The binder covers a patch of nicotinamidase made of loops and short stretches of helix. On one side, an aspartate leads into a glycine-rich loop with exposed backbone, flanked by nonpolar side chains. On the other, a second loop presents a proline, a valine and a serine in a row.

Target sequence: MRALVVVDYQNDFVDGSLGGPDAVAIEGAVCARMSEYLGAGDAVFVTMDTHGPDYPDTREGVMLPVSHCVRGTDGWMLHGRVGEIASRGGCTVIEKNTFGCSLLLRELAPFDSIELCGVATNVCVLANAVIARTANPQARIVVRRDCVASYDRDLGEKALDVMASLQVEVL

Starting binder, an 83-residue helical miniprotein: SELRARVDRRLAQVVEASRGKGTLHELQQRLQAALKELKAQAKREYGDDMESGPSAFALNAELNGMVRDYLLEAAAERRRAEQ

Here is the predicted structure of the unmutated complex.
């Protein structure tokens, strides 16, 4: 049984405050993965970074002083066609207030095949790849290069190398 | 492009005018407001073709990236001053 994890593909991470052109460019590939999994009846999890208006006062806000993904704002909404696909049903949408999604430790445990896509490669994608590996040490875990992006290309490439060292298959 | 250069100049002016004043959150708000104003001005000069479709998303990412870069530099300057 397969699971796809679509990580934080939200306006602020795509074309907004923490976005970049590479995040814009992967939309089609991410949508193709979502459609394939949904069409096969496989599981699709969609994470959403979610903060309150108090973000500047949080530890994350002190360390990264760029407010983003505040619930209810345009920046928080899932981007473009990814959002359209998710709104049709069949996806499990999970909100989180930090890099890794702790609920995925439990939710991914039953799956022996896990794929991650989305943004950012070196932050939330990496964090949740570690969580997926931890949730099921026996799982095949895949990340496709054309389905992840970061506004920091060099750190994105380093993150893929780090994921490979955790026996994630980087395709 | 002329728009990128115009945005860069305006964002630099906002950063300088805000130096030593207020929080980084307030600076973000000012930079975002300036960008919004310049995008509206550009729309009046060039029409809607720069705010539609996938090329509009790529432009947004580029211009918002400039705001982010100014914010990150301002944050780094404050950290250096605290040392």
């Amino acid at each position: 049984m397969r699971a796809l994890v679509v990580v934080d593909y939200q306006n602020d991470f795509v074309d907004g405050s923490l976005g970049g052109p590479d995040a814009v460019a992967i939309e089609g590939a991410v949508c193709a993965r979502m459609s394939e999994y949904l069409g096969a009846g496989d599981a699709v999890f969609v994470t959403m970074d979610t903060h309150g208006p108090d973000y500047p006062d949080t530890r994350e806000g002190v360390m990264l002083p760029v407010s983003h993904c505040v619930r209810g704002t345009d920046g928080w909404m899932l981007h473009g066609r990814v959002g359209e696909i998710a709104s049709r049903g069949g996806c499990t949408v999970i909100e989180k207030n930090t890099f890794g999604c702790s609920l995925l430790l439990r939710e991914l445990a039953p799956f022996d095949s896990i794929e991650l896509c989305g943004v950012a490669t070196n932050v939330c994608v990496l964090a949740n790849a570690v969580i997926a590996r931890t949730a099921n040490p026996q799982a095949r875990i895949v990340v496709r290069r054309d389905c992840v992006a970061s506004y920091d290309r060099d750190l994105g490439e380093k993150a893929l190398d780090v994921m490979a060292s955790l026996q994630v298959e980087v395709l | 492009s002329e728009l990128r250069a115009r945005v860069d100049r305006r964002l630099a002016q906002v950063v300088e005018a805000s130096r030593g004043k207020g929080t980084l959150h307030e600076l973000q708000q000012r930079l975002q407001a300036a960008l919004k104003e310049l995008k509206a001005q550009a729309k009046r000069e060039y029409g809607d073709d720069m705010e539609s479709g996938p090329s509009a998303f790529a432009l947004n990412a580029e211009l918002n990236g400039m705001v982010r870069d100014y914010l990150l530099e301002a944050a780094a300057e404050r950290r250096r001053a605290e040392q």

All structures and binding effects described here are computed, and none has been measured.

The binder's helix 2 meets the target around P56 and the loop from P65 to S67. Its helix 3 runs from target V24 and D15, past L18 and Y151, to V66 and P65. Each design is made from the best design so far and compared with it.

## Design 1: F57V and R68K

F57V and R68K together are predicted to weaken binding greatly. Both lie in helix 3, where F57 rests against target D15, V24 and H79, while R68 lies on target L18 and Y151 and hydrogen-bonds to the backbone of G19. Valine has less reach than phenylalanine, and lysine keeps arginine's charge without its flat guanidinium group. The model cannot place this variant reliably, so either substitution could be responsible. Neither is kept.

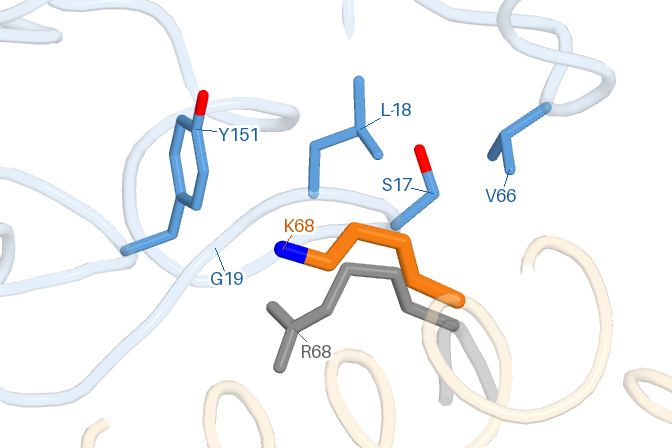
R68K, with the old side chain in gray, the new one in orange, and target residues including L18, G19 and Y151 in blue. Here and below, any dashes link polar atoms that lie close in one sampled model; the discussion ignores those that don't recur across predictions.

## Design 2: L72I

With L72I alone, the binder is predicted to bind far more weakly. In helix 3, L72 only grazes target L64, V66 and Y151, and isoleucine makes no lasting contact. Isoleucine branches closer to the backbone and may fit differently, but the contacts do not explain so large a drop. Leucine stays.

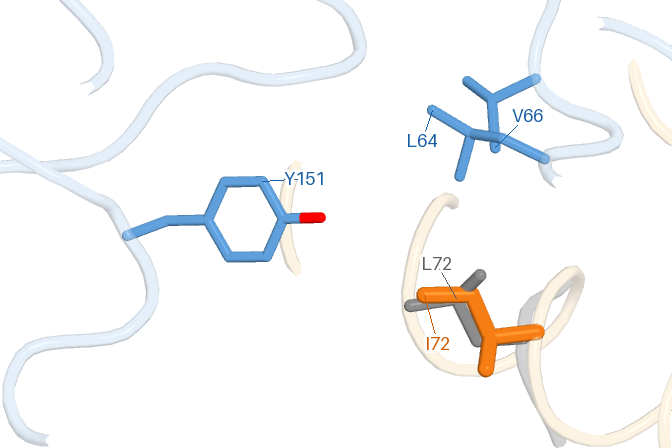
L72I beside target L64, V66 and Y151.

## Design 3: F57Y and L71A

Pairing F57Y with L71A gives a design that is far inferior by the score. Tyrosine adds a hydroxyl to the ring that meets target D15, V24 and H79, while alanine removes most of the helix 3 side chain that covers target V66. Crowding at one site or lost nonpolar contact at the other is plausible, but there is no dependable bound structure to decide between them. The starting design stands.

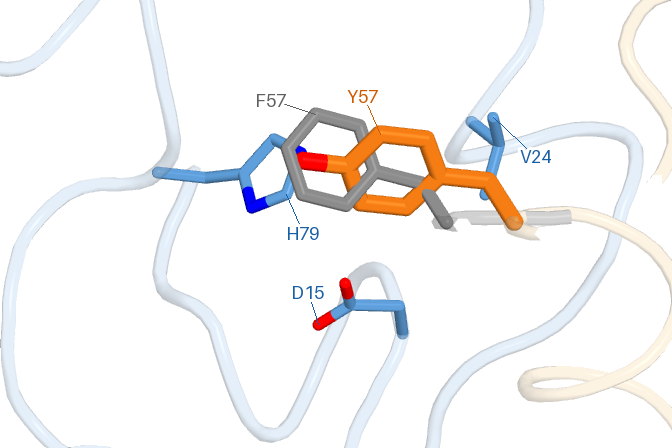
F57Y near target D15, V24 and H79.

## Design 4: N60K and R68M

N60K with R68M makes the binder much less likely to bind, by the model. N60, in helix 3, hydrogen-bonds to target D15. Lysine could in principle pair with that acid, though it is much longer, and methionine cannot donate arginine's hydrogen bond to target G19. The variant's position on the target is uncertain, and the two effects cannot be separated here. Both substitutions are dropped.

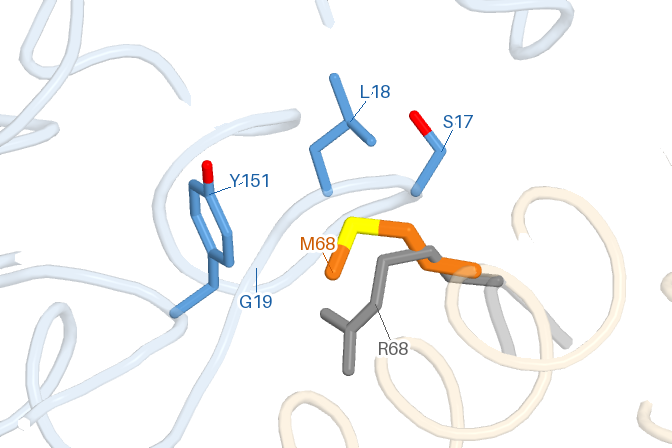
R68M alongside target S17, L18, G19 and Y151.

## Design 5: F57S and A58M

The combination of F57S and A58M is predicted to strengthen binding. Serine gives up the ring's contact with target H79, but stays against D15 and V24 and forms a hydrogen bond to D15. Binder N60 meanwhile loses its own bond to that aspartate. Next door in helix 3, A58 hardly reaches target V24, whereas methionine lies across both P21 and V24.

A hydroxyl suits a carboxylate, and a flexible nonpolar chain suits proline and valine, so either substitution or both may account for the gain. This becomes the best design so far, and both are carried forward.

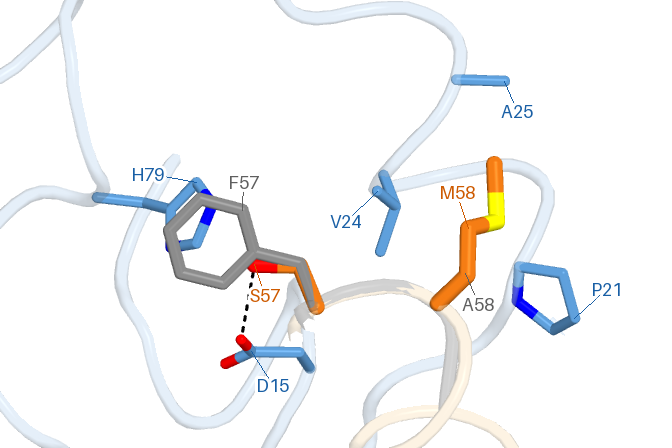
F57S and A58M with target D15, P21, V24, A25 and H79.

## Design 6: R68M

R68M, now on its own, is predicted to diminish binding sharply. Methionine still touches target L18, but the contact with Y151 and the hydrogen bond to the G19 backbone are gone. Binder A61 also loses contact with target P21. The likely lesson is that a long nonpolar chain does only part of arginine's job, since the guanidinium tip can both lie against an aromatic ring and donate to a backbone carbonyl. R68 is retained.

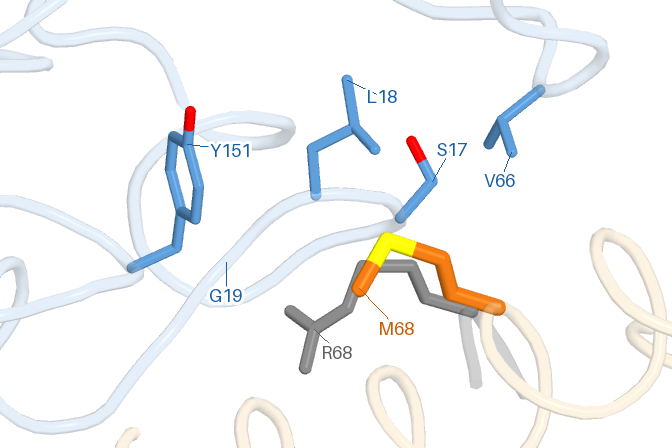
R68M among target S17, L18, G19, V66 and Y151.

## Design 7: A61K and R68F

A binder carrying A61K and R68F is predicted to bind much more weakly. The small A61, in helix 3, sits against target D15, G20 and P21, where lysine may lack room. Phenylalanine at 68 offers a flat surface but no hydrogen-bond donor for target G19. These remain inferences, because no trustworthy complex emerges, and the pair is discarded.

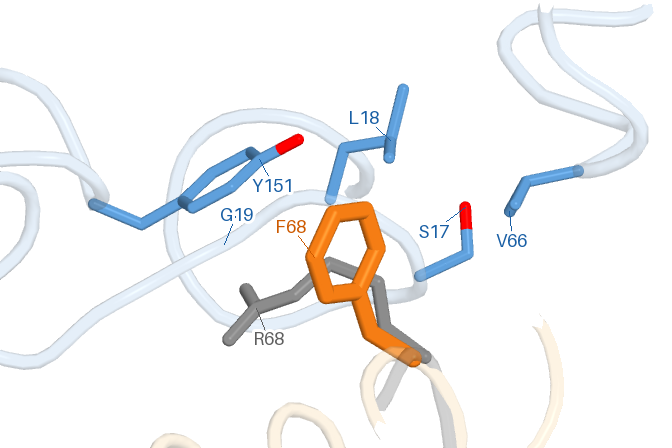
R68F laid onto the earlier design's pose, near target L18, G19 and Y151.

## Design 8: Q28A and A61G

Q28A plus A61G is far inferior by the score. In helix 2, Q28 lies along target V66 and S67 and hydrogen-bonds to the S67 backbone, which an alanine side chain cannot do. Glycine at 61 removes the methyl group facing target G20 and P21, and tends to destabilize helices. The model finds no convincing placement, leaving the share of each loss unknown. Design 5 remains the best so far.

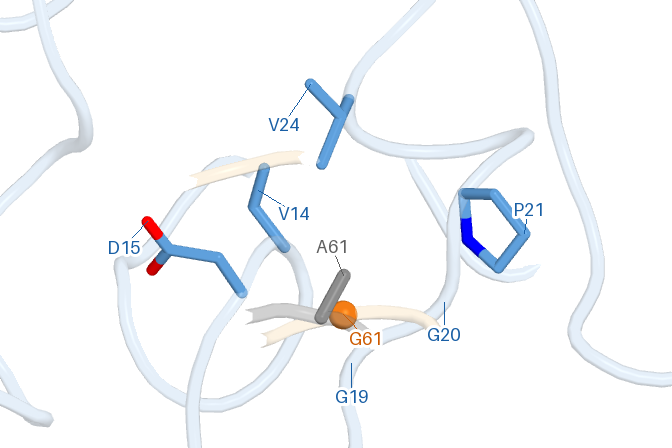
A61G facing target residues that include D15, G20 and P21.

## Design 9: E2D and M66V

E2D and M66V leave predicted binding essentially unchanged. Binder position 2, in helix 1, and position 66, in helix 3, have no persistent contact with the target before or after substitution. That probably explains why a shorter acid and a smaller nonpolar residue are tolerated. Neither is carried forward.

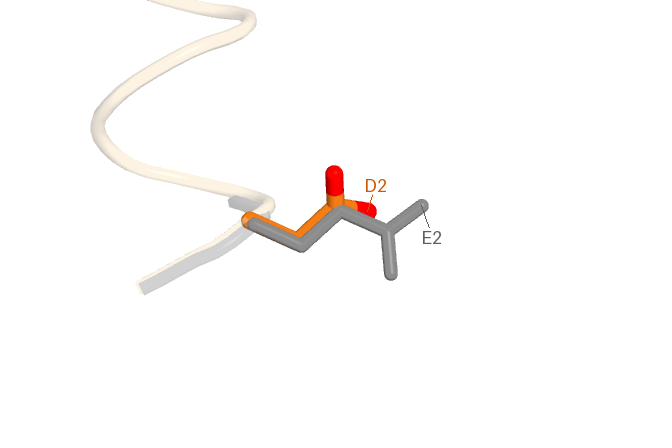
E2D, with no target residue close enough to be drawn.

## Design 10: Q28M

Q28M is predicted to weaken binding. Methionine keeps the contact with target V66 but loses S67, including the backbone hydrogen bond. Binder H25 also loses its bond to target S67, although binder L71 gains contact with target P65. Since methionine and glutamine are similar in size, the polar tip appears to be what matters. Glutamine stays.

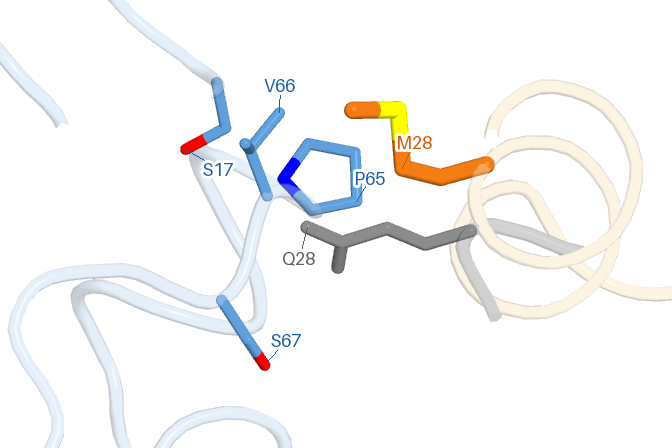
Q28M next to target S17, P65, V66 and S67.

## Design 11: M58F and A61G

With M58F and A61G, the design is less likely to bind, by the model. Phenylalanine preserves the contacts with target P21 and V24 and extends to A25. Glycine, however, only skims target D15, G20, P21 and their neighbours, where alanine sits snugly. The missing methyl may outweigh the ring's added reach, or the rigid ring may itself fit less well. Neither substitution is adopted.

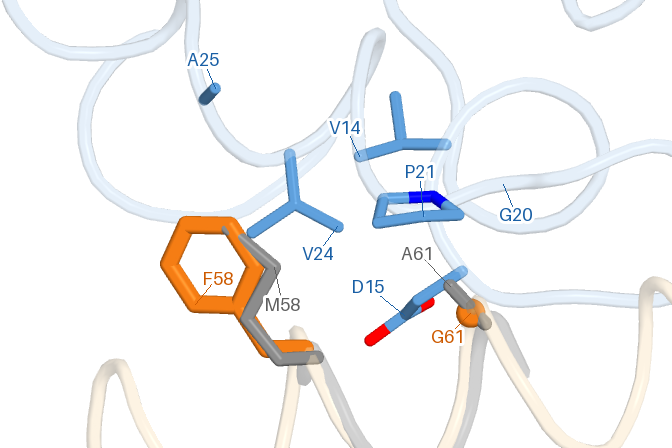
M58F and A61G with target D15, G20, P21, V24 and A25 among the residues drawn.

## Design 12: N60L and A61G

Combining N60L with A61G is predicted to diminish binding greatly. Leucine touches target D15 as asparagine does, but puts a purely nonpolar group beside a charge. Glycine again makes only glancing contact, and binder S57 no longer nestles against target D15 and V24. The pattern suggests that this whole stretch of helix 3 sits less well, though neither substitution is tested alone. Both are set aside.

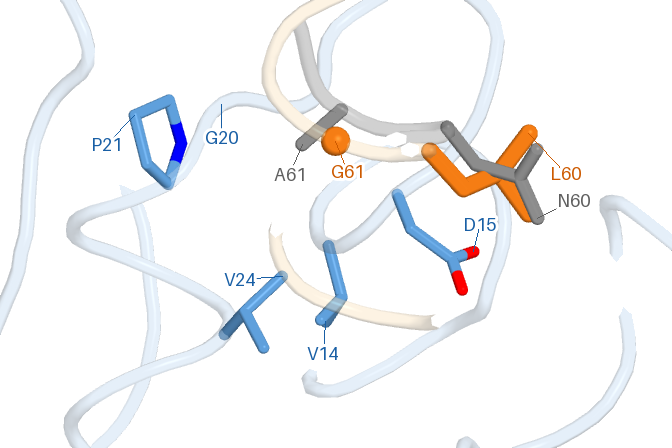
N60L and A61G near target V14, D15, G20, P21 and V24.

## Design 13: A61H and N64S

A61H and N64S yield a binder predicted to bind far more weakly. Histidine puts a ring where a methyl meets target D15, G20 and P21. One helical turn along, binder N64 touches target G16 and hydrogen-bonds to the D15 backbone, which serine may be too short to reach. The modelled complex is too uncertain to confirm either idea, and design 5 stays in place.

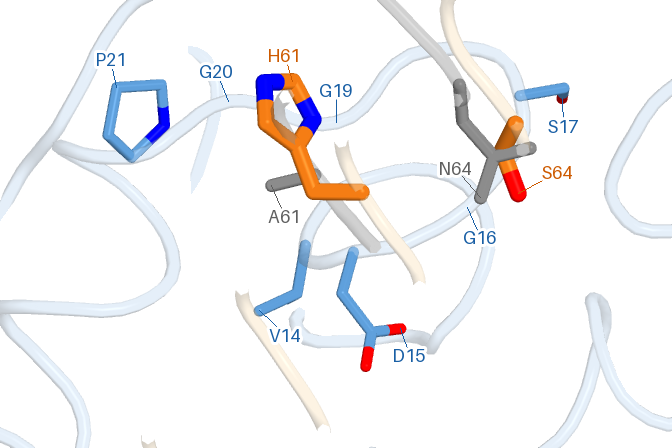
A61H and N64S along the target segment that includes D15, G16, G20 and P21.

## Design 14: Q28E and L72I

Q28E with L72I is about level with the best design so far by the score. Glutamate keeps glutamine's contacts with target V66 and S67, including the backbone bond, and adds a hydrogen bond to the serine. Isoleucine now settles against target L64. Elsewhere, binder H25 loses its bond to target S67, and binder N60 loses contact with target D15.

Gains and losses may cancel, and the pair is not kept. Compare design 2, where L72I carries a large predicted penalty: its effect seems to depend on the rest of the sequence.

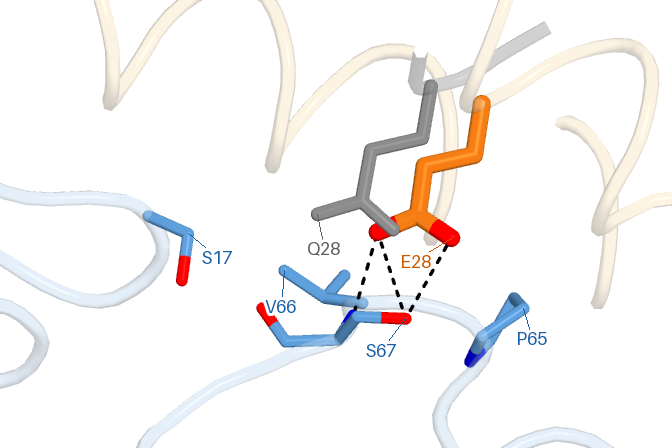
Q28E beside target S17, P65, V66 and S67.

## Design 15: L24W

L24W is predicted to boost binding. Leucine at this helix 2 position touches only target P65, while tryptophan spreads over Y55, P56, G61, P65, V66 and S67. Binder L72 also gains contact with target P65, although binder H25 loses its hydrogen bond to target S67. Aromatic rings stack well on prolines, and the broad indole probably covers surface that leucine cannot reach. W24 joins S57 and M58 in the best design so far.

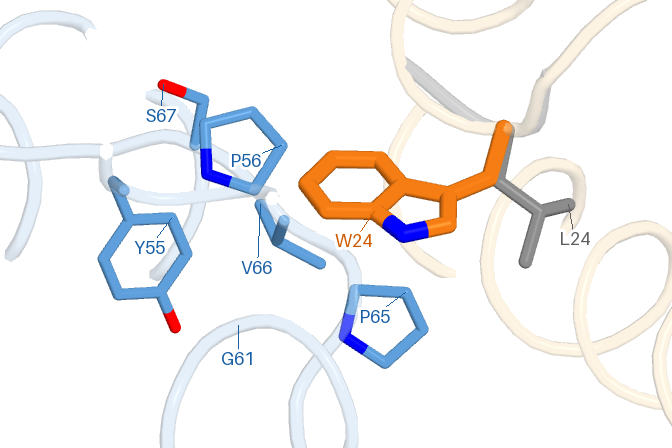
L24W with target Y55, P56, G61, P65, V66 and S67.

## Design 16: R68A and R79N

R68A and R79N together make binding much less likely, by the model. Alanine removes the side chain that reaches target L18, G19 and Y151, whereas R79, farther along helix 3, only brushes target V62. No reliable bound arrangement is found. Design 6 makes the loss of R68 the likelier cause, though R79N may contribute. Both arginines stay.

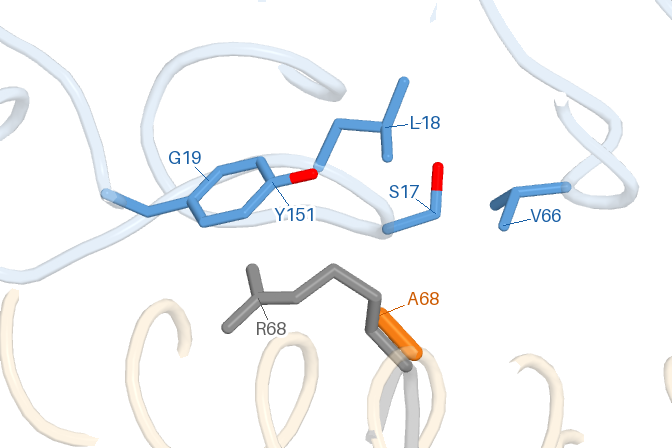
R68A laid onto the earlier design's pose, with target L18, G19 and Y151 nearby.

## Design 17: Q28R and N64Y

Q28R combined with N64Y is predicted to weaken binding severely. Each replaces an amide that hydrogen-bonds to the target backbone, at S67 and D15 respectively. Arginine and tyrosine can form hydrogen bonds too, but may be too large to preserve that geometry. The model does not settle on a clear complex, so the cause stays open, and neither substitution is kept.

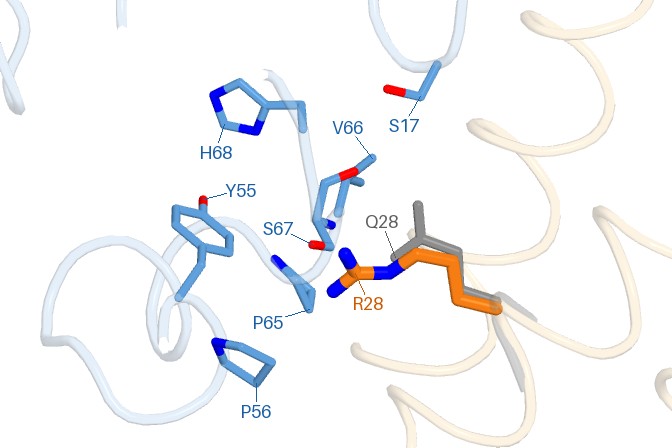
Q28R laid onto the earlier design's pose, near target residues including Y55, V66, S67 and H68.

## The resulting binder

The best design overall is design 15, which carries L24W, F57S and A58M. It is predicted to bind far more tightly than the starting design, and its interface is modelled with confidence.

Final sequence: SELRARVDRRLAQVVEASRGKGTWHELQQRLQAALKELKAQAKREYGDDMESGPSASMLNAELNGMVRDYLLEAAAERRRAEQ

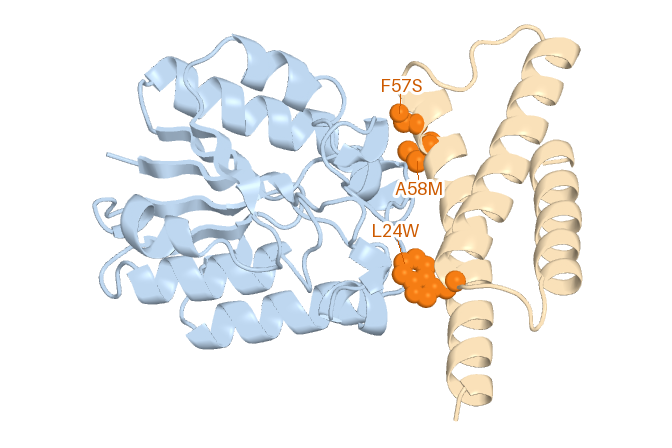
The whole final complex, with the target in pale blue, the binder in pale orange, and the side chains that differ from the start as orange spheres.

## What this target asks of a binder

On helix 2, the predictions favor a broad aromatic side chain at binder position 24, spanning target P56 and P65, and a polar one of glutamine's length at 28, bonding to the target's S67 backbone. From helix 3, binder L71, L72 and A75 add nonpolar cover over target P65 and V66.

Along the glycine-rich loop, they favor arginine at binder position 68, which engages target L18, G19 and Y151. Every design that replaces it is predicted to bind far more weakly. They also favor serine at 57, bonding to target D15, paired with methionine at 58 over target P21 and V24. Small A61 and polar N60 and N64 appear worth keeping in the binder, although that evidence comes only from paired substitutions.

The predictions argue against exchanging the backbone-binding side chains at 28 and 68 for nonpolar ones. More tentatively, they argue against glycine or a bulky residue at 61, a much smaller or larger residue at 64, and a nonpolar residue at 60 beside the target's aspartate.